The target was 6-carboxy-5,6,7,8-tetrahydropterin synthase from Pseudomonadota, and the binder was an antibody Fv with a heavy chain (HC) and a light chain (LC).

Target sequence: MEIFVKFDFAASRRLTKLPEAHPCSRVHGHTFEVQITLVGEVDPSTGFMVDFSFVEQKLDDVKAVVDHRYLNDINGLENPTTEILAQWLWQYLSRDLSTLTTISVQEHYSRGVTYRGD

Starting design: VH: QVQLQQSGAELARPGASVKLSCKATGYSFRHLVIQWVKQRPGQGMEWIGAIVAGYGVTRYTQKFKGKATLTADKSSSTAFMQLRSLASEDSAVYYCARNPSYESPNDFAYWGQGTTLTVSS VL: QAVVTQESALTTSPGETVTLTCRSSTGAVTEITYTNWVQEKPDHLFTGLIGGTSNRLPGVPARFSGSLIGDKAALTITGAQTEDEAIYFCALWFNSKFVFGGGTKLTVL

The site comprised a helical stretch from Gln87 to Asp96, the following loop through Leu100, and nearby residues including Val39, Glu41, Asn75, Tyr115 and Gly117. Numbering is sequential along each chain; binder residues are marked HC or LC, and unmarked residues are the target's. All structures and binding changes were computed, not measured.

## Variant 1: HC Y55F/LC T33I

HC Y55F/LC T33I had higher predicted affinity than the starting design and was carried forward. HC Phe55, in CDR-H2, packed against Val39, Gly40, Glu41 and Thr99 as the tyrosine had, suggesting that the hydroxyl was dispensable. LC position 33 only grazed Gln91 before and after. These unchanged contacts did not explain the gain.

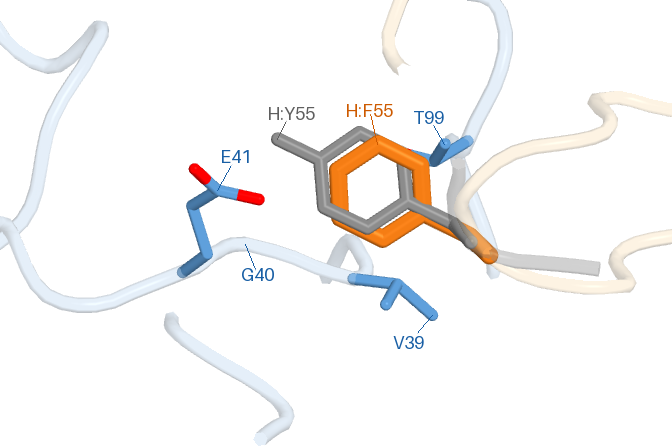
HC Y55F beside Val39, Gly40, Glu41 and Thr99, with the old side chain gray, the new one orange and target residues blue. Dashes in these pictures mark polar contacts in a single prediction; the description keeps to bonds found in a majority of the models.

## Variant 2: LC Y34D/K97R

The model estimated that LC Y34D/K97R boosted binding, and both edits were kept. In CDR-L1, LC Tyr34 had packed against Arg95; the aspartate added a salt bridge, a plausible source of the gain. Neither residue at LC position 97 contacted the target consistently. LC Ser96 lost its hydrogen bond to Ser94 and gained one to the Gly117 backbone.

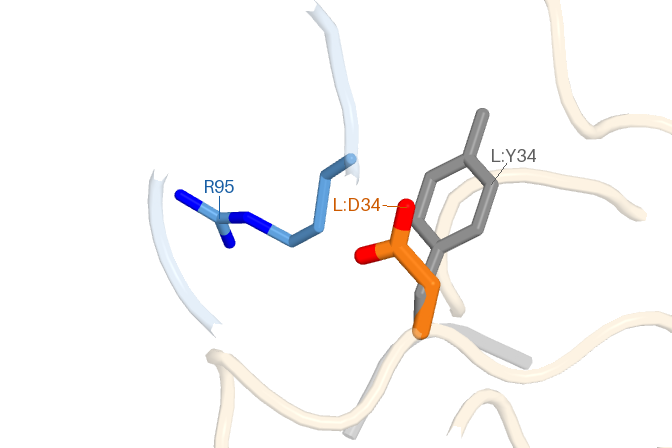
LC Y34D beside Arg95.

## Variant 3: HC V57I/LC F94H

HC V57I/LC F94H was expected to bind more weakly than the best design so far and was dropped. HC Ile57 kept the valine's packing against Val39 and Thr99, while LC position 94 remained marginal to Gln91. HC Val52 lost contact with Thr99, so the larger isoleucine may have crowded CDR-H2.

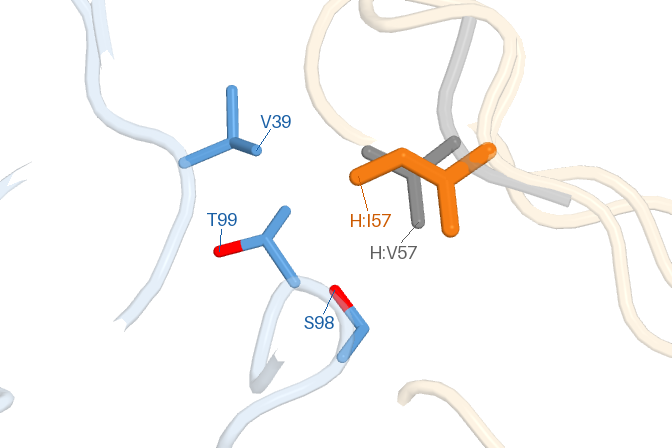
HC V57I with Val39, Ser98 and Thr99.

## Variant 4: LC N95M

The LC N95M variant was predicted to bind more strongly and became the best design so far. This CDR-L3 position gave up a hydrogen bond to Tyr115 but kept its backbone hydrogen bonds to Trp90, Gln91 and Ser94. Methionine added packing against Gln87, Trp90, Gln91 and Tyr115. A flexible, nonpolar side chain apparently suited this partly aromatic surface better than a short amide.

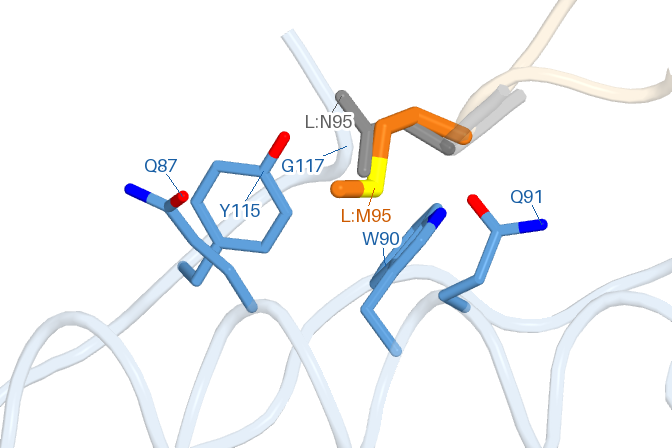
LC N95M with Gln87, Trp90, Gln91, Tyr115 and Gly117.

## Variant 5: HC R59L

Here HC R59L sharply lowered predicted binding and was discarded. HC Arg59, in CDR-H2, had hydrogen-bonded to the backbone of Ser98 and Leu100. The leucine variant could not be placed reliably on the target. Leucine's side chain cannot donate hydrogen bonds, so the arginine probably served as an anchor on this loop.

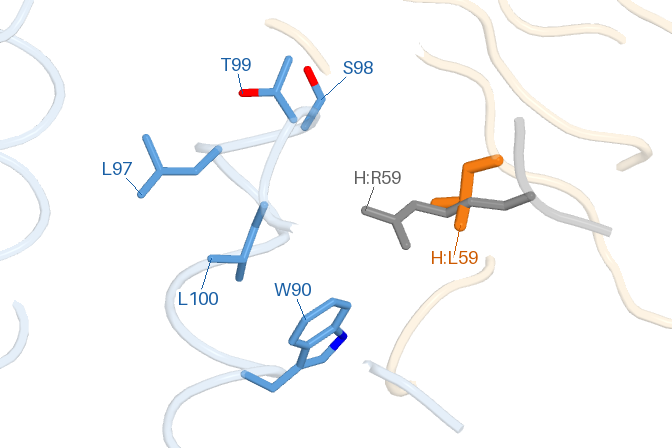
HC R59L with Trp90, Leu97, Ser98, Thr99 and Leu100.

## Variant 6: HC R30Y/LC M95R

The computed verdict on HC R30Y/LC M95R was much worse, and neither edit was kept. HC Arg30, in CDR-H1, had formed a salt bridge with Glu41 and packed against Val50; tyrosine met Pro44 instead. LC Arg95 retained the methionine's contacts and added a hydrogen bond to Tyr115, but HC Phe55 lost Val39 and LC Ile32 lost Arg95. Either the broken salt bridge or a charge placed on a partly nonpolar surface could have been costly.

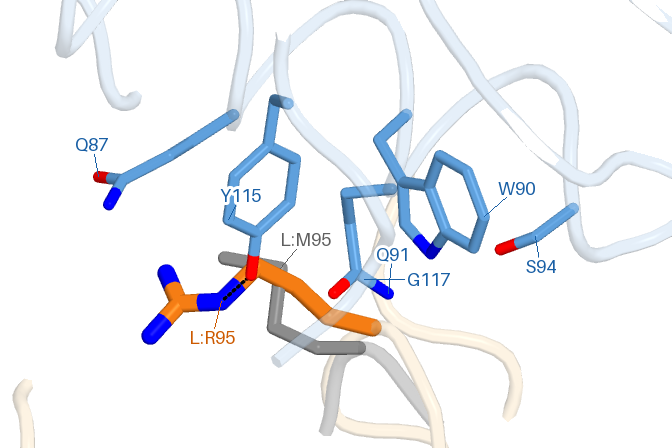
LC M95R with Gln87, Trp90, Gln91, Ser94, Tyr115 and Gly117.

## Variant 7: HC P105L/LC W93G

HC P105L/LC W93G had far lower predicted affinity than the best design so far and was rejected. HC Pro105 had rested on Asp96 and Ser98, while LC Trp93 had packed against and hydrogen-bonded to Ser94. No dependable binding geometry emerged for the variant. Removing proline and introducing glycine may have loosened both CDR3 loops.

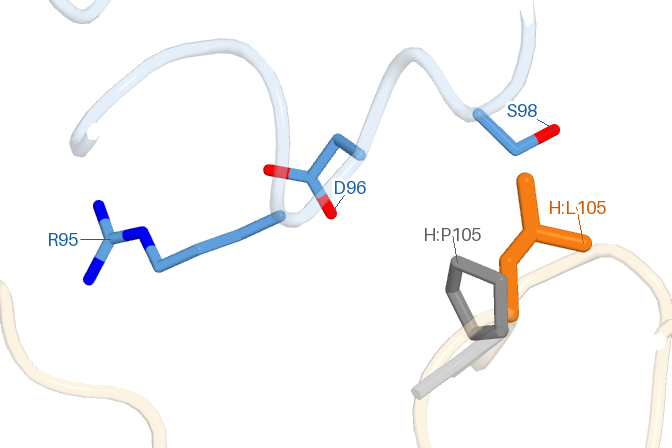
HC P105L with Arg95, Asp96 and Ser98.

## Variant 8: HC N106K/LC F94Y

The model estimated that HC N106K/LC F94Y left binding about the same, and the edits were not adopted. In CDR-H3, HC Lys106 preserved the asparagine's hydrogen bond to the Ser94 backbone and added packing against Arg95, a benefit that like charges may have offset. LC position 94 still only brushed Gln91.

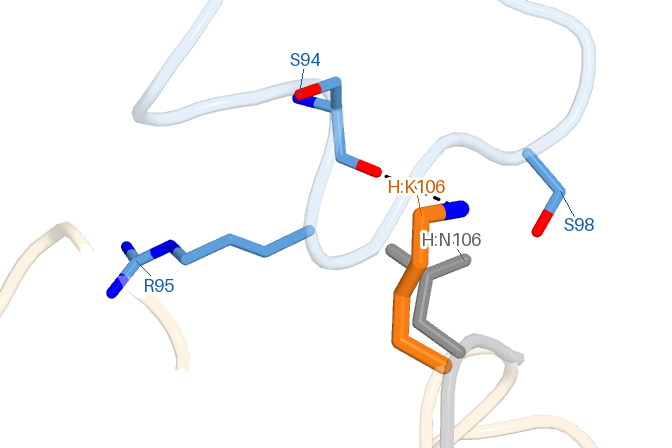
HC N106K with Ser94, Arg95 and Ser98.

## Variant 9: LC I32T/W93F/S96L

LC I32T/W93F/S96L was expected to make binding much weaker and was set aside. LC Thr32 kept the backbone hydrogen bond to Gln91 but lost the isoleucine's packing against Trp88, Gln91, Tyr92 and Arg95. LC Phe93 packed against Ser94 and Arg95 without the tryptophan's hydrogen bond to Ser94. LC Leu96 traded a hydrogen bond to the Gly117 backbone for packing on Trp90 and Ser94. Uncovering the helix at LC position 32 was a likely, though unisolated, cost.

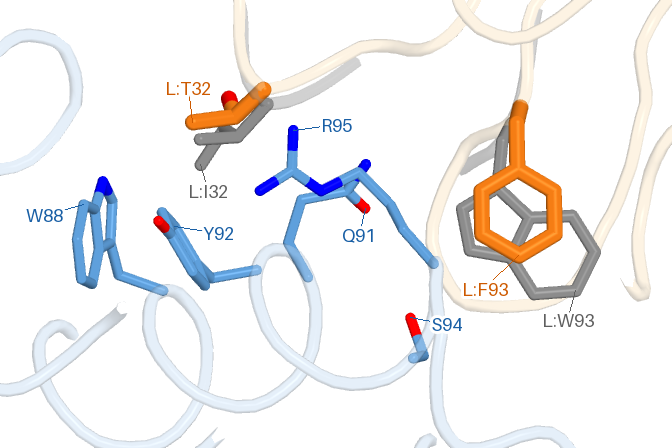
LC I32T/W93F with Trp88, Gln91, Tyr92, Ser94 and Arg95.

## Variant 10: HC H31Y/P105N

The HC H31Y/P105N variant was predicted to bind less strongly and was dropped. HC position 31 stayed peripheral, grazing Val50 instead of Asp51. HC Asn105 kept the packing on Ser98 and replaced that on Asp96 with a hydrogen bond to its backbone. However, HC Asn106 lost its bond to the Ser94 backbone, and LC Met95 lost Tyr115. Proline's rigidity may have helped position its neighbours.

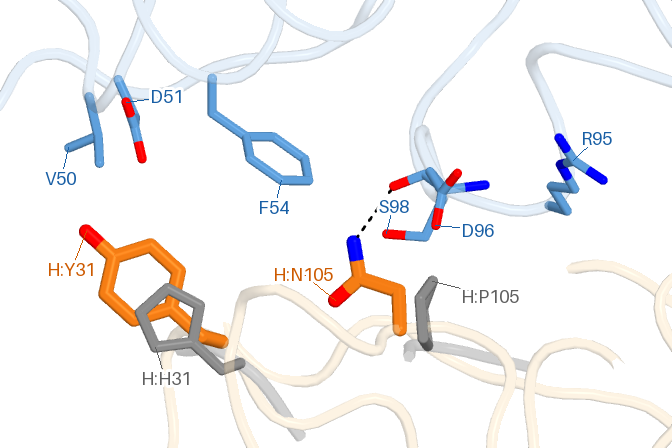
HC H31Y/P105N with Val50, Asp51, Phe54, Arg95, Asp96 and Ser98.

## Variant 11: HC V52S/LC I32E

Here HC V52S/LC I32E greatly reduced modelled binding and was not retained. In CDR-H2, HC Ser52 exchanged the valine's packing on Ser98 and Thr99 for hydrogen bonds to Ser98. LC Glu32 gained a hydrogen bond to Trp88 and kept most of the isoleucine's contacts, but lost Arg95. The new bonds perhaps failed to repay the cost of stripping water from polar side chains.

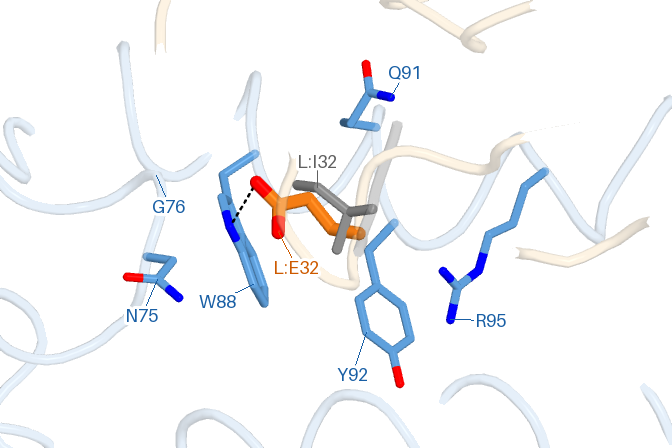
LC I32E with Asn75, Gly76, Trp88, Gln91, Tyr92 and Arg95.

## Variant 12: HC Y102N/LC T30L/W93M

In a word, the prediction for HC Y102N/LC T30L/W93M was better, and these edits were carried forward. HC Asn102 gave up the tyrosine's contact with Phe54, while LC Leu30 packed against Asn75, which threonine had only grazed. LC Met93 lost the hydrogen bond to Ser94 but packed against Ser94 and Arg95. Phenylalanine had made those same contacts in variant 9, so they alone did not explain the gain. Hydrogen bonds also formed from LC Ser96 to Trp90, LC Arg97 to the Gly117 backbone and HC Asn106 to the Arg95 backbone, although LC Met95 lost backbone bonds to Trp90 and Ser94.

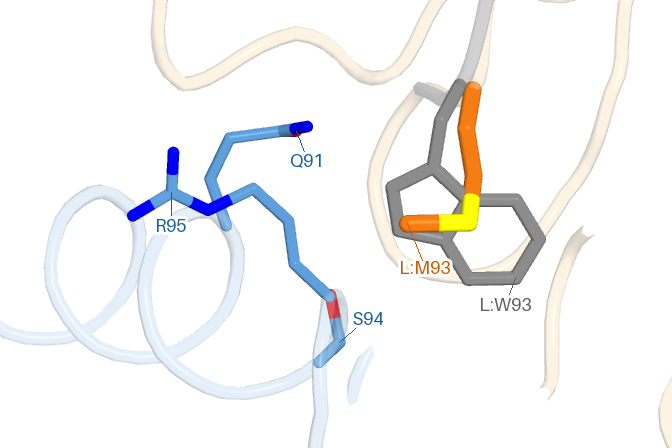
LC W93M with Gln91, Ser94 and Arg95.

## Variant 13: HC V33L/P105F

HC V33L/P105F had lower predicted affinity than the best design so far and was discarded. HC Leu33 lost the valine's faint contact with Ser98. HC Phe105 packed on Ser98 but no longer on Asp96, and LC Met93 lost its packing on Ser94. The bulky ring may have fitted the helix end less well than compact proline.

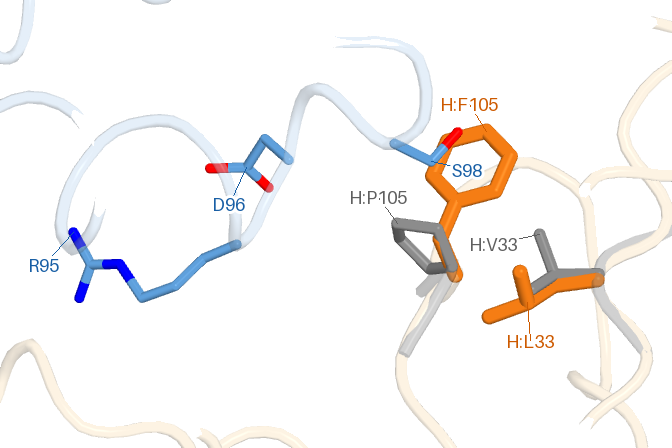
HC V33L/P105F with Arg95, Asp96 and Ser98.

## Variant 14: LC L30V/S96T

The model estimated that LC L30V/S96T diminished binding, and neither edit was kept. LC Val30 was apparently too short to hold Asn75. LC Thr96 packed against Trp90 and Ser94 in place of the serine's hydrogen bond to Trp90. LC Met93 lost Ser94 and LC Met95 lost Tyr115, suggesting that the added methyl group disturbed CDR-L3.

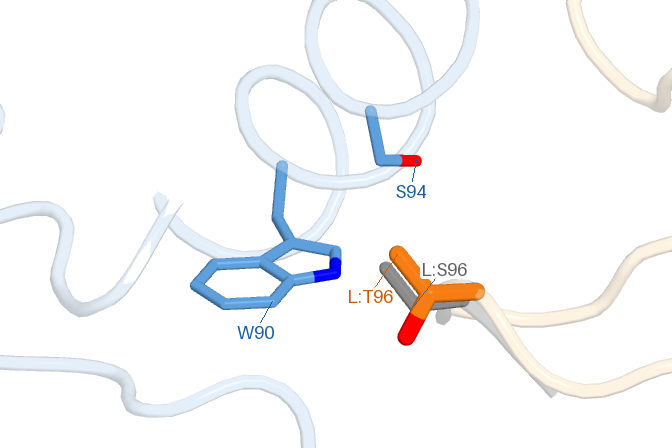
LC S96T with Trp90 and Ser94.

## Variant 15: HC V52H/R59M/LC R97Y

HC V52H/R59M/LC R97Y was expected to weaken binding greatly and was rejected. The edits replaced residues that had packed on Ser98 and Thr99, bonded to the Ser98 and Leu100 backbone, and bonded to the Gly117 backbone, respectively. The modelled complex was too uncertain to assign new contacts. As in variant 5, losing HC Arg59 may have been sufficient.

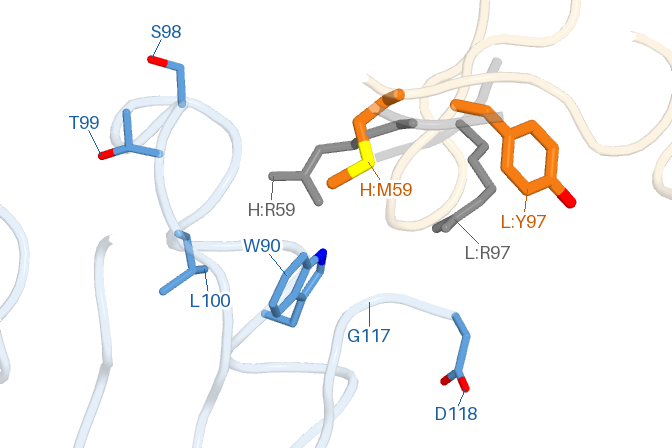
HC R59M/LC R97Y with Trp90, Ser98, Thr99, Leu100, Gly117 and Asp118.

## Variant 16: HC V52A/LC S96K

The HC V52A/LC S96K variant was predicted to bind far less strongly and was dropped. HC Ala52 lost Thr99 and merely brushed Ser98, while LC Lys96 packed against Trp90 without the serine's hydrogen bond. HC Arg30 switched its salt bridge from Glu41 to Asp43, HC Phe55 lost Glu41 and HC Val57 lost Val39, suggesting that the heavy chain had shifted.

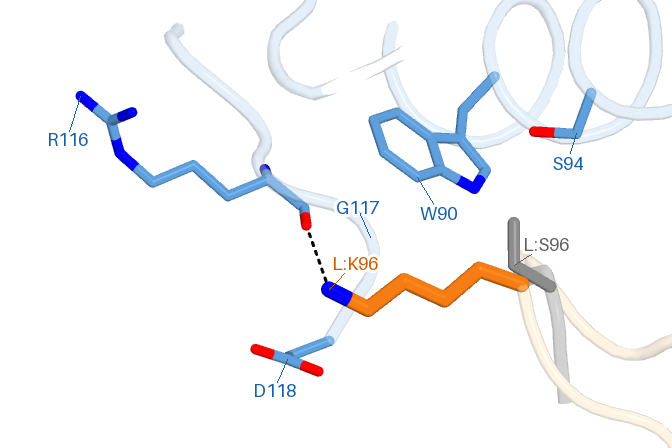
LC S96K with Trp90, Ser94, Arg116, Gly117 and Asp118.

## Final design

Variant 12 was the best overall, combining HC Y55F/Y102N with LC T30L/T33I/Y34D/W93M/N95M/K97R. Its interface was modelled with confidence, and it was predicted to bind far better than the starting design.

Final sequence: VH: QVQLQQSGAELARPGASVKLSCKATGYSFRHLVIQWVKQRPGQGMEWIGAIVAGFGVTRYTQKFKGKATLTADKSSSTAFMQLRSLASEDSAVYYCARNPSNESPNDFAYWGQGTTLTVSS VL: QAVVTQESALTTSPGETVTLTCRSSTGAVLEIIDTNWVQEKPDHLFTGLIGGTSNRLPGVPARFSGSLIGDKAALTITGAQTEDEAIYFCALMFMSRFVFGGGTKLTVL

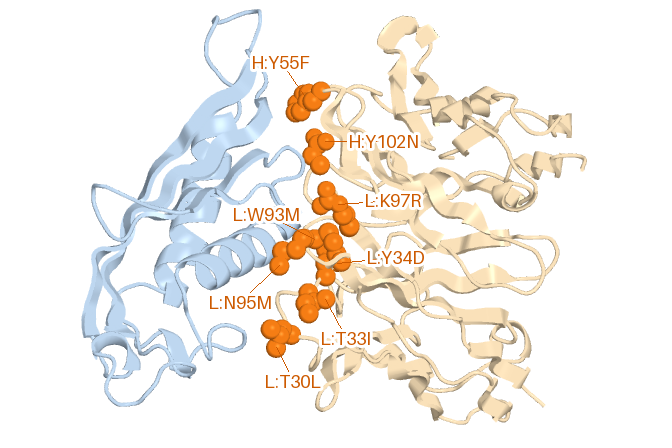
The final complex, with the target pale blue, the binder pale orange and side chains that differ from the start as orange spheres.

## What the predictions favored

Along the target helix, the predictions favored nonpolar packing: LC Ile32 against Trp88 and Tyr92, LC Met93 against Ser94 and Arg95, and LC Met95 against Trp90 and Tyr115. LC Leu30 extended this packing to Asn75. Around Val39, Ser98 and Thr99, they favored valines at HC positions 52 and 57 and an aromatic ring at HC position 55, with rigid HC Pro105 beside Asp96.

The favored polar contacts were HC Arg59 to the Ser98 and Leu100 backbone, HC Arg30 to Glu41, and small LC Ser96 to Trp90. HC position 106 bonded to the Ser94 backbone as either asparagine or lysine. LC Asp34 and LC Arg97 arrived together in a predicted gain, although the aspartate's salt bridge was not among the final contacts.

The predictions argued against replacing HC Arg59, HC Val52 or HC Pro105, making LC position 32 polar, or enlarging LC Ser96. Only HC R59L and LC N95M were tested alone, so the other preferences remained inferences from combined edits.